Side-chain replacements in a minibinder against a bacterial AraC family transcriptional regulator

Target sequence: MKRVMYKKVINENKENRTEFLLINFDYEDGNDYLAKIFNKEFNMRVEEKKDYIWFSIIKLCEKNTCYELLWHEDIGNIIYSLEQDEDTVNELELRLQKVLDVVNIKILESN

Starting binder sequence: SVIAENRDELRDIFRMNKERFGYNVEEGEPGILIAELSPEDREVVREFYERALNAGSLEEIKSILKSLRYVVSRGIAKMIMVIVLAMLINAQ

The predicted pose of the binder on its target:
């Protein structure tokens, strides 16, 4: 099983939103799994889950900072902040790095 | 009814999926997409519509529609799902 990583991309169709596409993490319930880790590591709470059948979105929030965890059957798992100021985007990237460290440790322990 | 109680959510799901998959179809006129289907795939539409009408919850409707992935190809499954959603929204 390969190491889970991310790629930082710009979504031009969403007003140049910075998004983090997960690599080697192609799981349908992956956004639920990640949400639990974000909760444990950063006290973020699930505010909303939307299931659109072939894709789903989980909204995670801590105070006024919110992220969306998107699962899409054709794309995989994508993460982005609702606020797109530089500080918020950079903090998400740092938090994601820590979350993926947890994921990669758990993968090694399961093998 | 389950449909009536959840019609706004079904509209949201229809709109999000229609937009995501790029289907040029109005909620009230799924016939454009139906015309693209084989007779066999049209029968799948009727079967899944009937099952969804008899579902006991929104979550059951979603589960029924998601199971299309085991009956037809992925492209056809997405198309049928959008068609059935439109039909459900206009039911009763």
């Amino acid at each position: 099983m390969k190491r889970v990583m991310y790629k930082k991309v710009i979504n031009e169709n969403k007003e140049n939103r910075t998004e983090f596409l997960l690599i080697n993490f192609d799981y349908e319930d992956g956004n639920d799994y990640l949400a639990k880790i974000f909760n444990k590591e950063f006290n973020m709470r699930v505010e909303e889950k939307k299931d659109y059948i072939w894709f789903s979105i989980i909204k995670l929030c801590e105070k006024n900072t919110c992220y969306e965890l998107l699962w899409h059957e054709d794309i995989g798992n994508i993460i982005y902040s609702l606020e797109q100021d530089e500080d918020t985007v950079n903090e998400l990237e740092l938090r994601l790095q820590k979350v993926l460290d947890v994921v990669n440790i758990k993968i090694l322990e399961s093998n | 009814s389950v449909i009536a109680e959840n019609r706004d959510e079904l509209r949201d799901i229809f709109r999000m999926n229609k937009e995501r998959f790029g289907y040029n179809v109005e909620e009230g006129e799924p016939g454009i997409l139906i015309a693209e289907l084989s007779p066999e795939d049209r029968e799948v539409v009727r079967e899944f519509y009937e099952r969804a009408l008899n579902a006991g919850s929104l979550e059951e409707i979603k589960s029924i529609l998601k199971s299309l992935r085991y009956v037809v190809s992925r492209g056809i499954a997405k198309m049928i799902m959008v068609i059935v959603l439109a039909m459900l929204i206009n039911a009763q």

The site on the regulator centred on a hydrophobic stretch, with Tyr52, Ile53 and Trp54 in a loop and Phe55 on a strand. Around it lay Lys50, His72 and the acidic Glu28, Asp51, Glu73 and Asp74. The 92-residue binder met this surface with helices 1, 4 and 5.

All structures and effects described here were computed predictions, untested by experiment. Each mutant was made from, and compared with, the best design so far, called the reference, which was initially the starting binder. Replacements were always in the binder, and the partners named for them belong to the target.

The first mutant combined I13S and A77V. Ile13 in helix 1 had rested against the target's Tyr52 and Ile53, and Ala77 in helix 5 against Trp54. With both replacements, the complex was predicted to be less stable. Its geometry was uncertain, so lost hydrophobic surface at position 13 and crowding at 77 both remained possible causes.

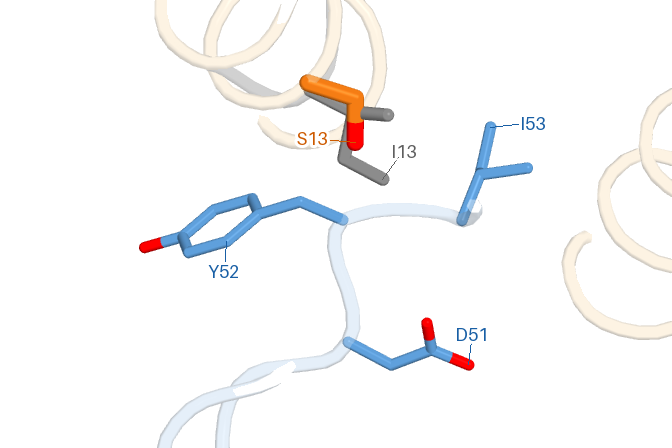
I13S near target Asp51, Tyr52 and Ile53, with the old side chain gray, the new one orange and target residues blue. These views use one predicted model apiece and draw its polar contacts as dashes; the text follows the consensus of the predictions, so the two can differ.

K62L and K78R altered two lysines. Lys62 in helix 4 had touched Asp51 and Ile53 and hydrogen-bonded to the Asp51 backbone, while Lys78 in helix 5 had touched Trp54 and paired with Asp74. Relative to the reference, this mutant was expected to bind worse. It could not be placed reliably. Leucine cannot donate lysine's side-chain hydrogen bond, but the larger arginine may also have contributed.

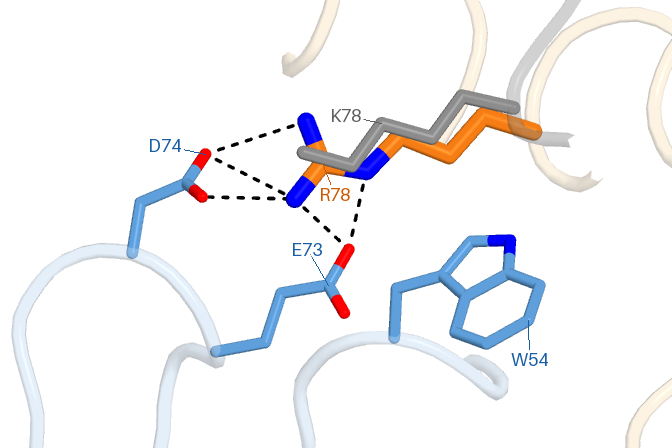
K78R beside target Trp54, Glu73 and Asp74.

E9W replaced a helix 1 glutamate that formed a salt bridge with the target's Lys50. When it was introduced, the modelled complex was far weaker. No dependable arrangement emerged, and either the missing charge or the bulky indole ring could have been responsible.

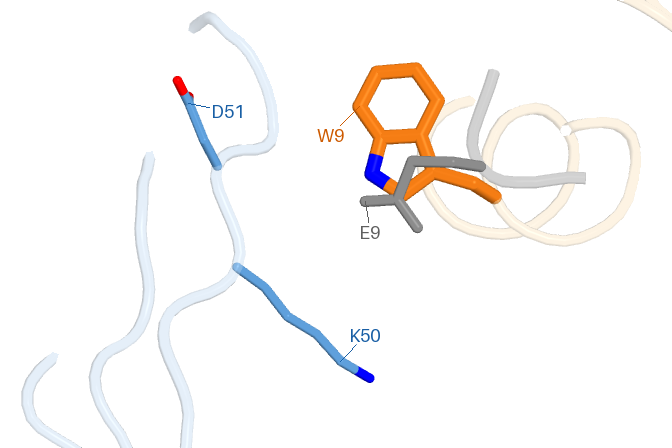
E9W near target Lys50 and Asp51.

E9D shortened the same partner of Lys50 while keeping its charge. For this mutant, predicted affinity stayed about level. Asp9 made no persistent contact with the target, which suggested that the salt bridge was dispensable and that tryptophan had suffered from its bulk or from removing negative charge in this area.

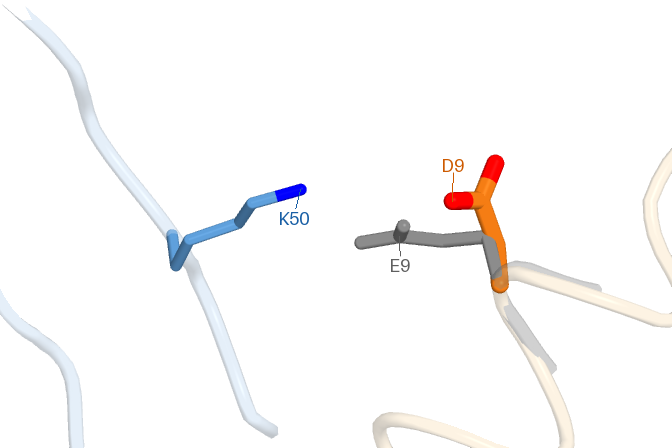
E9D near target Lys50.

I13W and N17W put large rings in helix 1, where Ile13 had touched Tyr52 and Ile53 and Asn17 had hydrogen-bonded to the Tyr52 backbone. Together they pushed predicted binding downward. The new contacts could not be established, although two indoles a turn apart may have crowded the target loop.

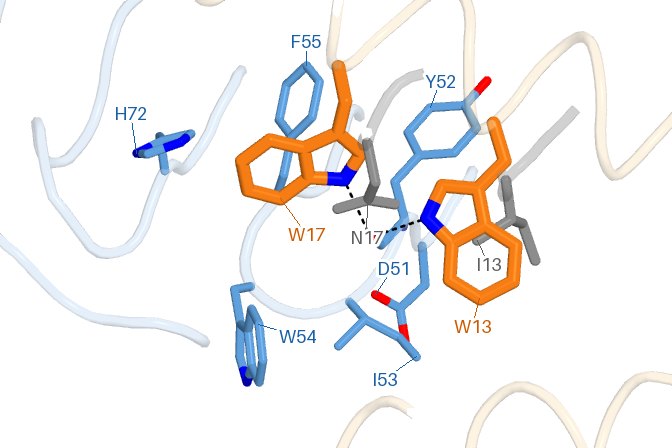
I13W and N17W around target Tyr52, Ile53, Trp54 and Phe55.

N17I and K62I replaced the side chains that hydrogen-bonded to the target backbone at Tyr52 and Asp51, respectively. Their computed effect on binding was a large reduction, with the binder's position left unresolved. An isoleucine side chain cannot satisfy backbone polar groups, which may have mattered at either site.

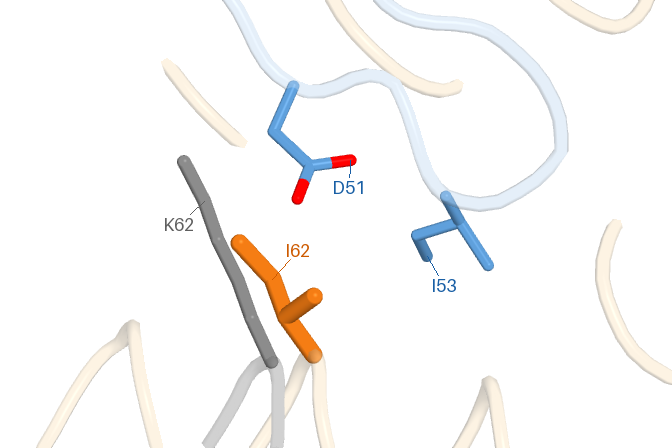
K62I beside target Asp51 and Ile53.

D12V and N17V removed the helix 1 groups that hydrogen-bonded to Tyr52, in Asn17's case through the target backbone. With these valines, the complex was predicted to be far less stable. The model offered no trustworthy geometry. Besides lacking polar groups, valine is branched close to the backbone and may have unsettled the helix.

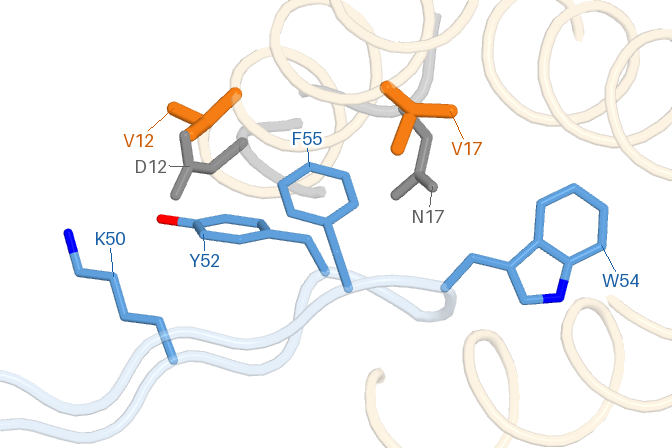
D12V and N17V near target Lys50, Tyr52, Trp54 and Phe55.

K66N and R69A changed helix 4. Lys66 had paired with Glu28 and lain against Ile53, while Arg69 had bridged Glu28 and Glu73 and touched Trp54. Relative to the reference, the mutant was expected to bind far worse. Its contacts were uncertain, but removing two long, positive side chains from an acidic surface was a plausible cause.

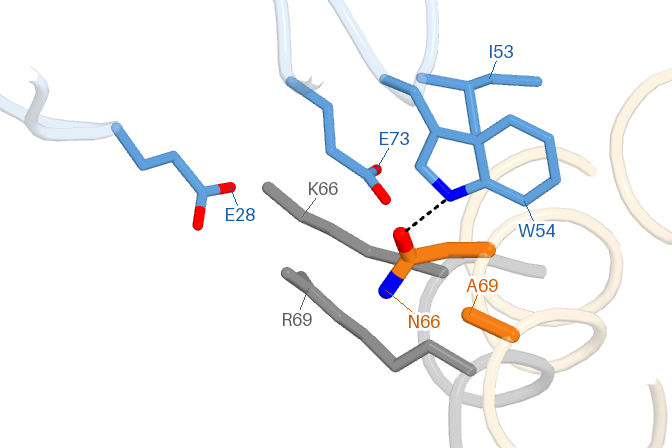
K66N and R69A facing target Glu28, Ile53, Trp54 and Glu73.

L65A trimmed a helix 4 leucine that lay against the target's Ile53. When it was introduced, the modelled complex was about as tight as before. Ala65 still reached Ile53, while binder Phe21 gained contact with His72 and binder Arg69 lost contact with Trp54. A large side chain appeared unnecessary here.

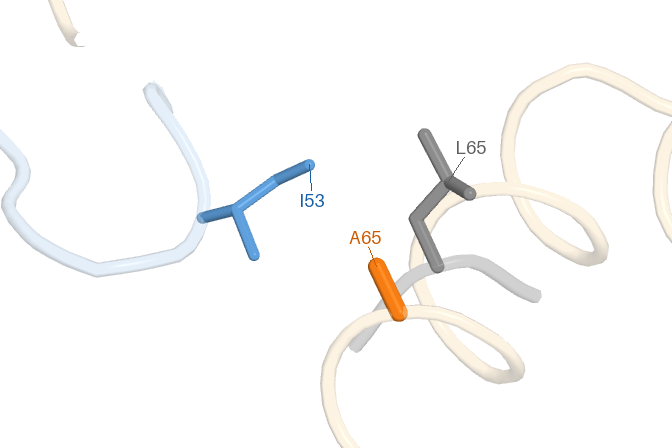
L65A beside target Ile53.

K66E reversed the charge of the lysine that met Glu28 and Ile53, and A77V enlarged the alanine against Trp54. For this mutant, predicted affinity fell sharply, and no clear binding mode remained. Repulsion from Glu28 was a reasonable explanation, although the valine's share could not be separated.

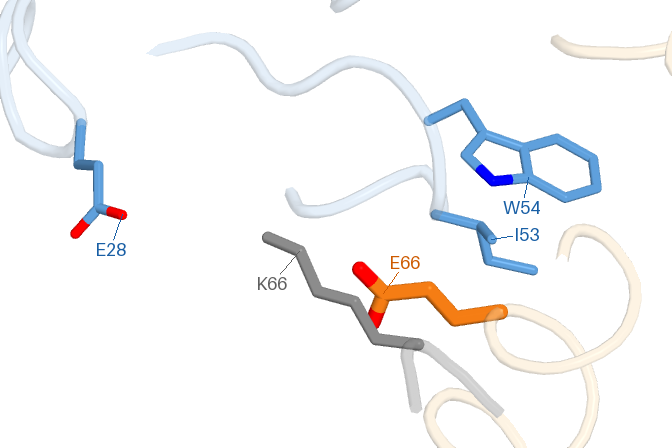
K66E near target Glu28, Ile53 and Trp54.

K62H and R69N replaced the lysine contacting Asp51 and Ile53 and the arginine contacting Glu28, Glu73 and Trp54. The pair drove predicted binding far downward. The binder could not be positioned with confidence; shorter, largely neutral side chains presumably complemented the acidic rim poorly.

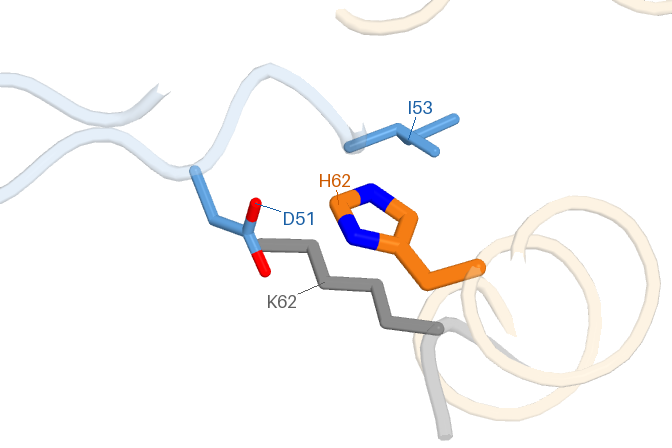
K62H beside target Asp51 and Ile53.

I13R put a charge where Ile13 had met Tyr52 and Ile53, and N17L removed the amide bonded to the Tyr52 backbone. The computed effect on binding was a large reduction, without a reliable structure. The cost of burying arginine against hydrophobic residues was one possibility, and the missing hydrogen bond another.

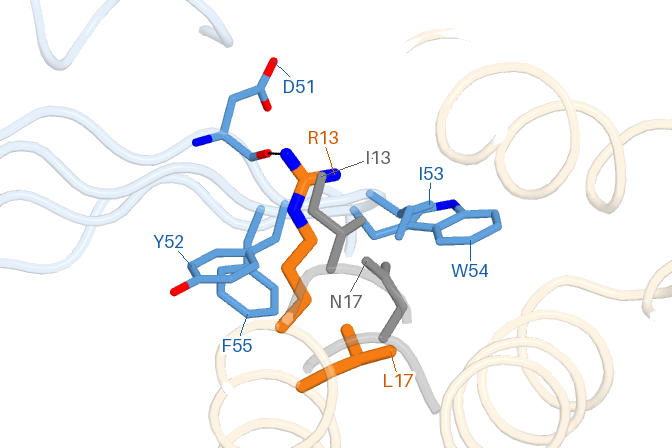
I13R and N17L along target residues Asp51 to Phe55.

M16Q replaced a helix 1 methionine lying across Tyr52 and Phe55. With glutamine there, the complex was predicted to be about as stable as before. Gln16 touched only Tyr52, and binder Arg69 lost its salt bridge to Glu28, so neither lost contact seemed essential. The starting binder remained the reference.

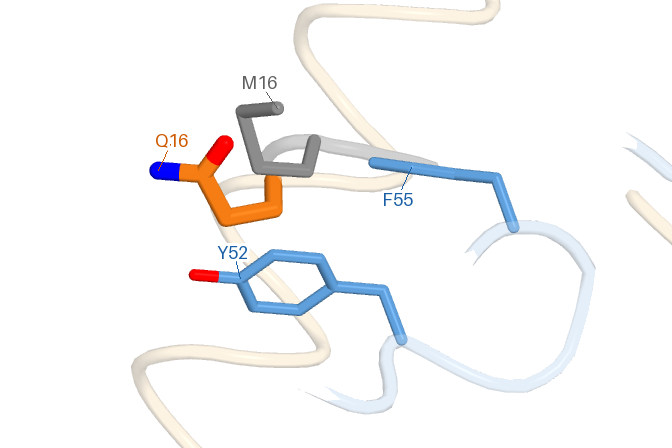
M16Q beside target Tyr52 and Phe55.

M81T shortened a helix 5 methionine that had rested against Ile53 and Trp54. Relative to the reference, this mutant was expected to bind far better. Thr81 gave up Ile53 but stayed against Trp54 and formed a hydrogen bond with it. Elsewhere in the binder, Phe21 gained contacts with Phe55 and His72, and Lys66 gained a hydrogen bond to the Ile53 backbone. The small hydroxyl-bearing side chain probably gave the indole a polar partner and let the neighbouring helices settle more closely. This mutant became the reference.

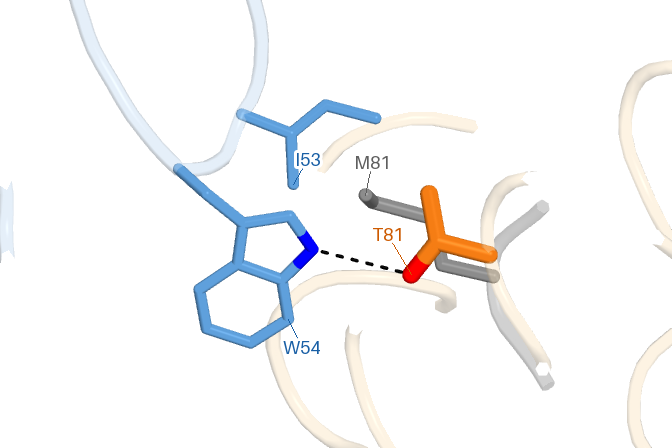
M81T beside target Ile53 and Trp54.

L65K placed a charge at the leucine adjoining the target's Ile53. When it was introduced, the modelled complex was far weaker, and its arrangement was doubtful. Since alanine had been tolerated in the earlier reference, the likely problem was a long, charged side chain in a hydrophobic space.

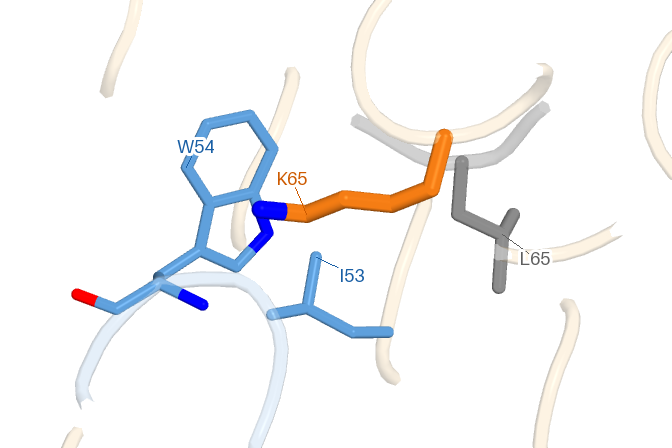
L65K near target Ile53 and Trp54, with the mutant laid onto the reference's pose.

D12E and R20A changed helix 1, where Asp12 had hydrogen-bonded to Tyr52, and Arg20 had touched Phe55 and His72 and hydrogen-bonded to the latter. For this mutant, predicted affinity rose. Glu12 kept the hydrogen bond, lay against Tyr52 and added a salt bridge to Lys50, while Ala20 retained only the Phe55 contact. Glutamate's longer reach may have helped, as may the removal of a bulky arginine, but neither was tested alone. Both replacements joined M81T in the reference.

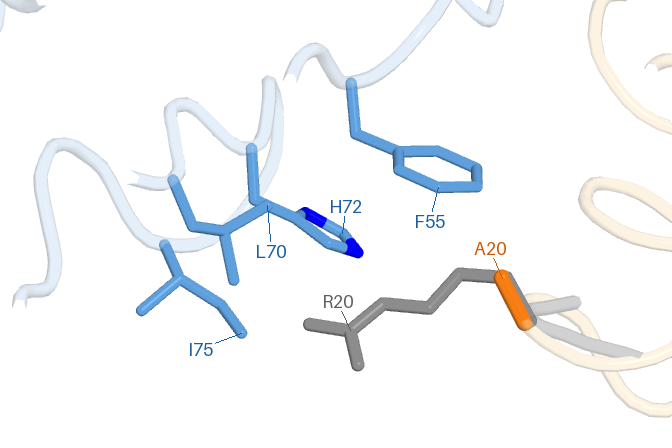
R20A near target Phe55, Leu70, His72 and Ile75.

R69Q neutralised the arginine that paired with Glu28 and Glu73 and leaned on Trp54. It pushed predicted binding downward. Gln69 kept the Trp54 contact but neither salt bridge, and binder Lys78 lost a salt bridge to Glu73 as well. Positive charge therefore seemed useful here, perhaps chiefly towards Glu73, since M16Q had shed the Glu28 bridge without evident cost.

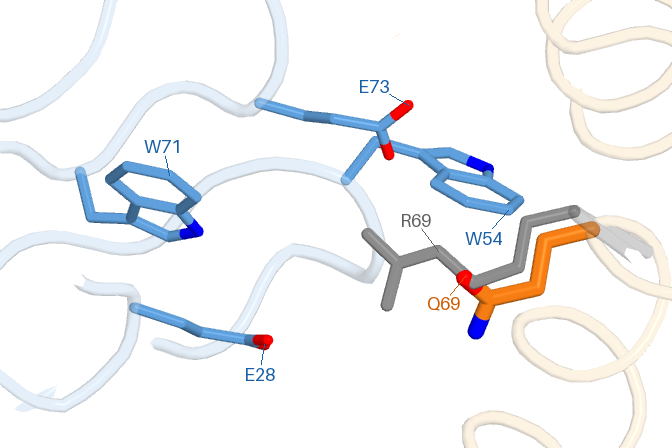
R69Q among target Glu28, Trp54, Trp71 and Glu73.

F21M and L68D replaced a helix 1 ring that contacted Trp54, Phe55 and His72 and a helix 4 leucine that only grazed Trp54. Their computed effect on binding was a large reduction. Met21 reached only Trp54, Asp68 had no lasting partner, and binder Arg69 lost its contacts with Glu28 and Trp54. Loss of the ring may have loosened the aromatic cluster, although a new carboxylate near an acidic target could also have hurt.

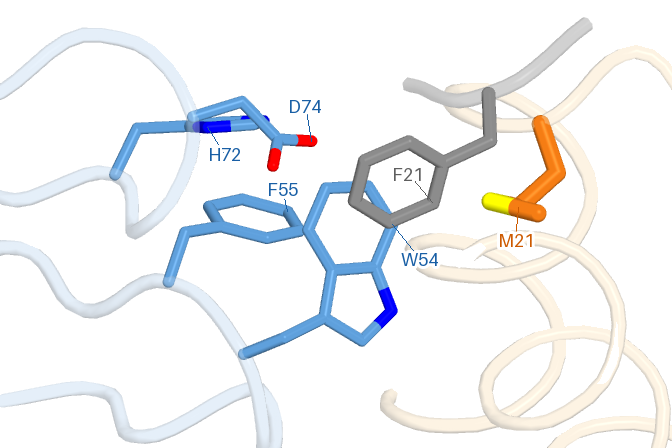
F21M among target Trp54, Phe55, His72 and Asp74.

E12W and N17F replaced the glutamate engaging Lys50 and Tyr52 and the asparagine bonded to the Tyr52 backbone. With both rings, the complex was predicted to be about as stable as the reference, which was retained. Trp12 kept the Tyr52 interactions without the salt bridge, and Phe17 lay against Ile53 and Trp54. Elsewhere, binder Glu19 paired with target Lys14, Ala20 made a backbone hydrogen bond to His72, Phe21 reached Glu73, and binder Glu59 no longer sat near the like-charged Asp51. Against this, binder Ile13 lost Ile53 and Lys66 lost Glu28. The gains and losses apparently balanced.

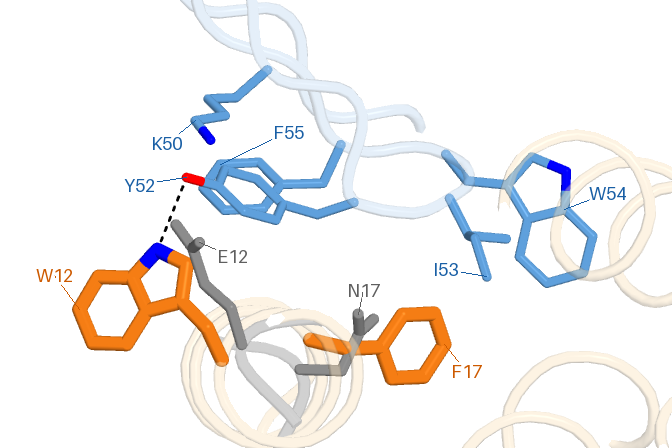
E12W and N17F near target Lys50, Tyr52, Ile53, Trp54 and Phe55.

The best design overall carried D12E, R20A and M81T. It was predicted to bind far better than the starting binder, and its interface was modelled with confidence.

Final binder sequence: SVIAENRDELREIFRMNKEAFGYNVEEGEPGILIAELSPEDREVVREFYERALNAGSLEEIKSILKSLRYVVSRGIAKMITVIVLAMLINAQ

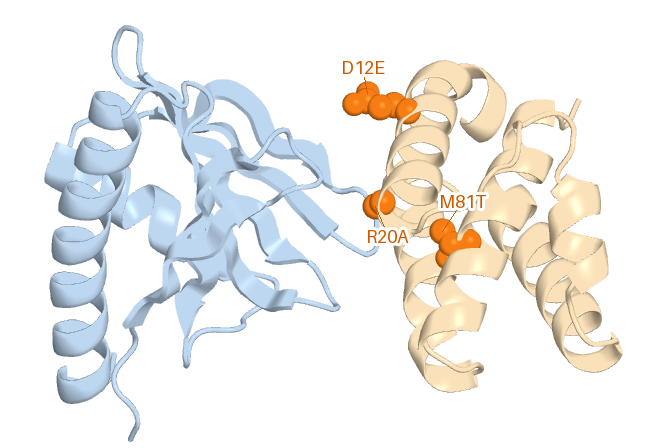
The whole final complex, with the target pale blue, the binder pale orange and the side chains that differ from the start as orange spheres.

The predictions favored a binder that enclosed the target's Tyr52 to Phe55 with closely fitting side chains. Binder Ile13, Phe21, Leu65 and Ala77 supplied nonpolar surface, and the clearest single gain came from a small hydrogen-bonding threonine at position 81 beside Trp54. Glu12 and Ala20 were favored as a pair. Around this centre, the models preferred long, positive side chains facing the target's acids: binder Lys62, Lys66, Arg69, Arg74 and Lys78 filled that role, although only Arg69 was tested alone and Arg74 was never varied.

The models tolerated aspartate at binder position 9, glutamine at 16 and alanine at 65. Asn17 provided a backbone hydrogen bond, yet phenylalanine could stand in for it alongside Trp12 in the improved binder. The predictions argued against tryptophan at 9, lysine at 65 and loss of charge at 69. On the weaker evidence of paired replacements, they also discouraged changing Ile13, removing the ring at 21, adding an acid at 66 or 68, and enlarging Ala77.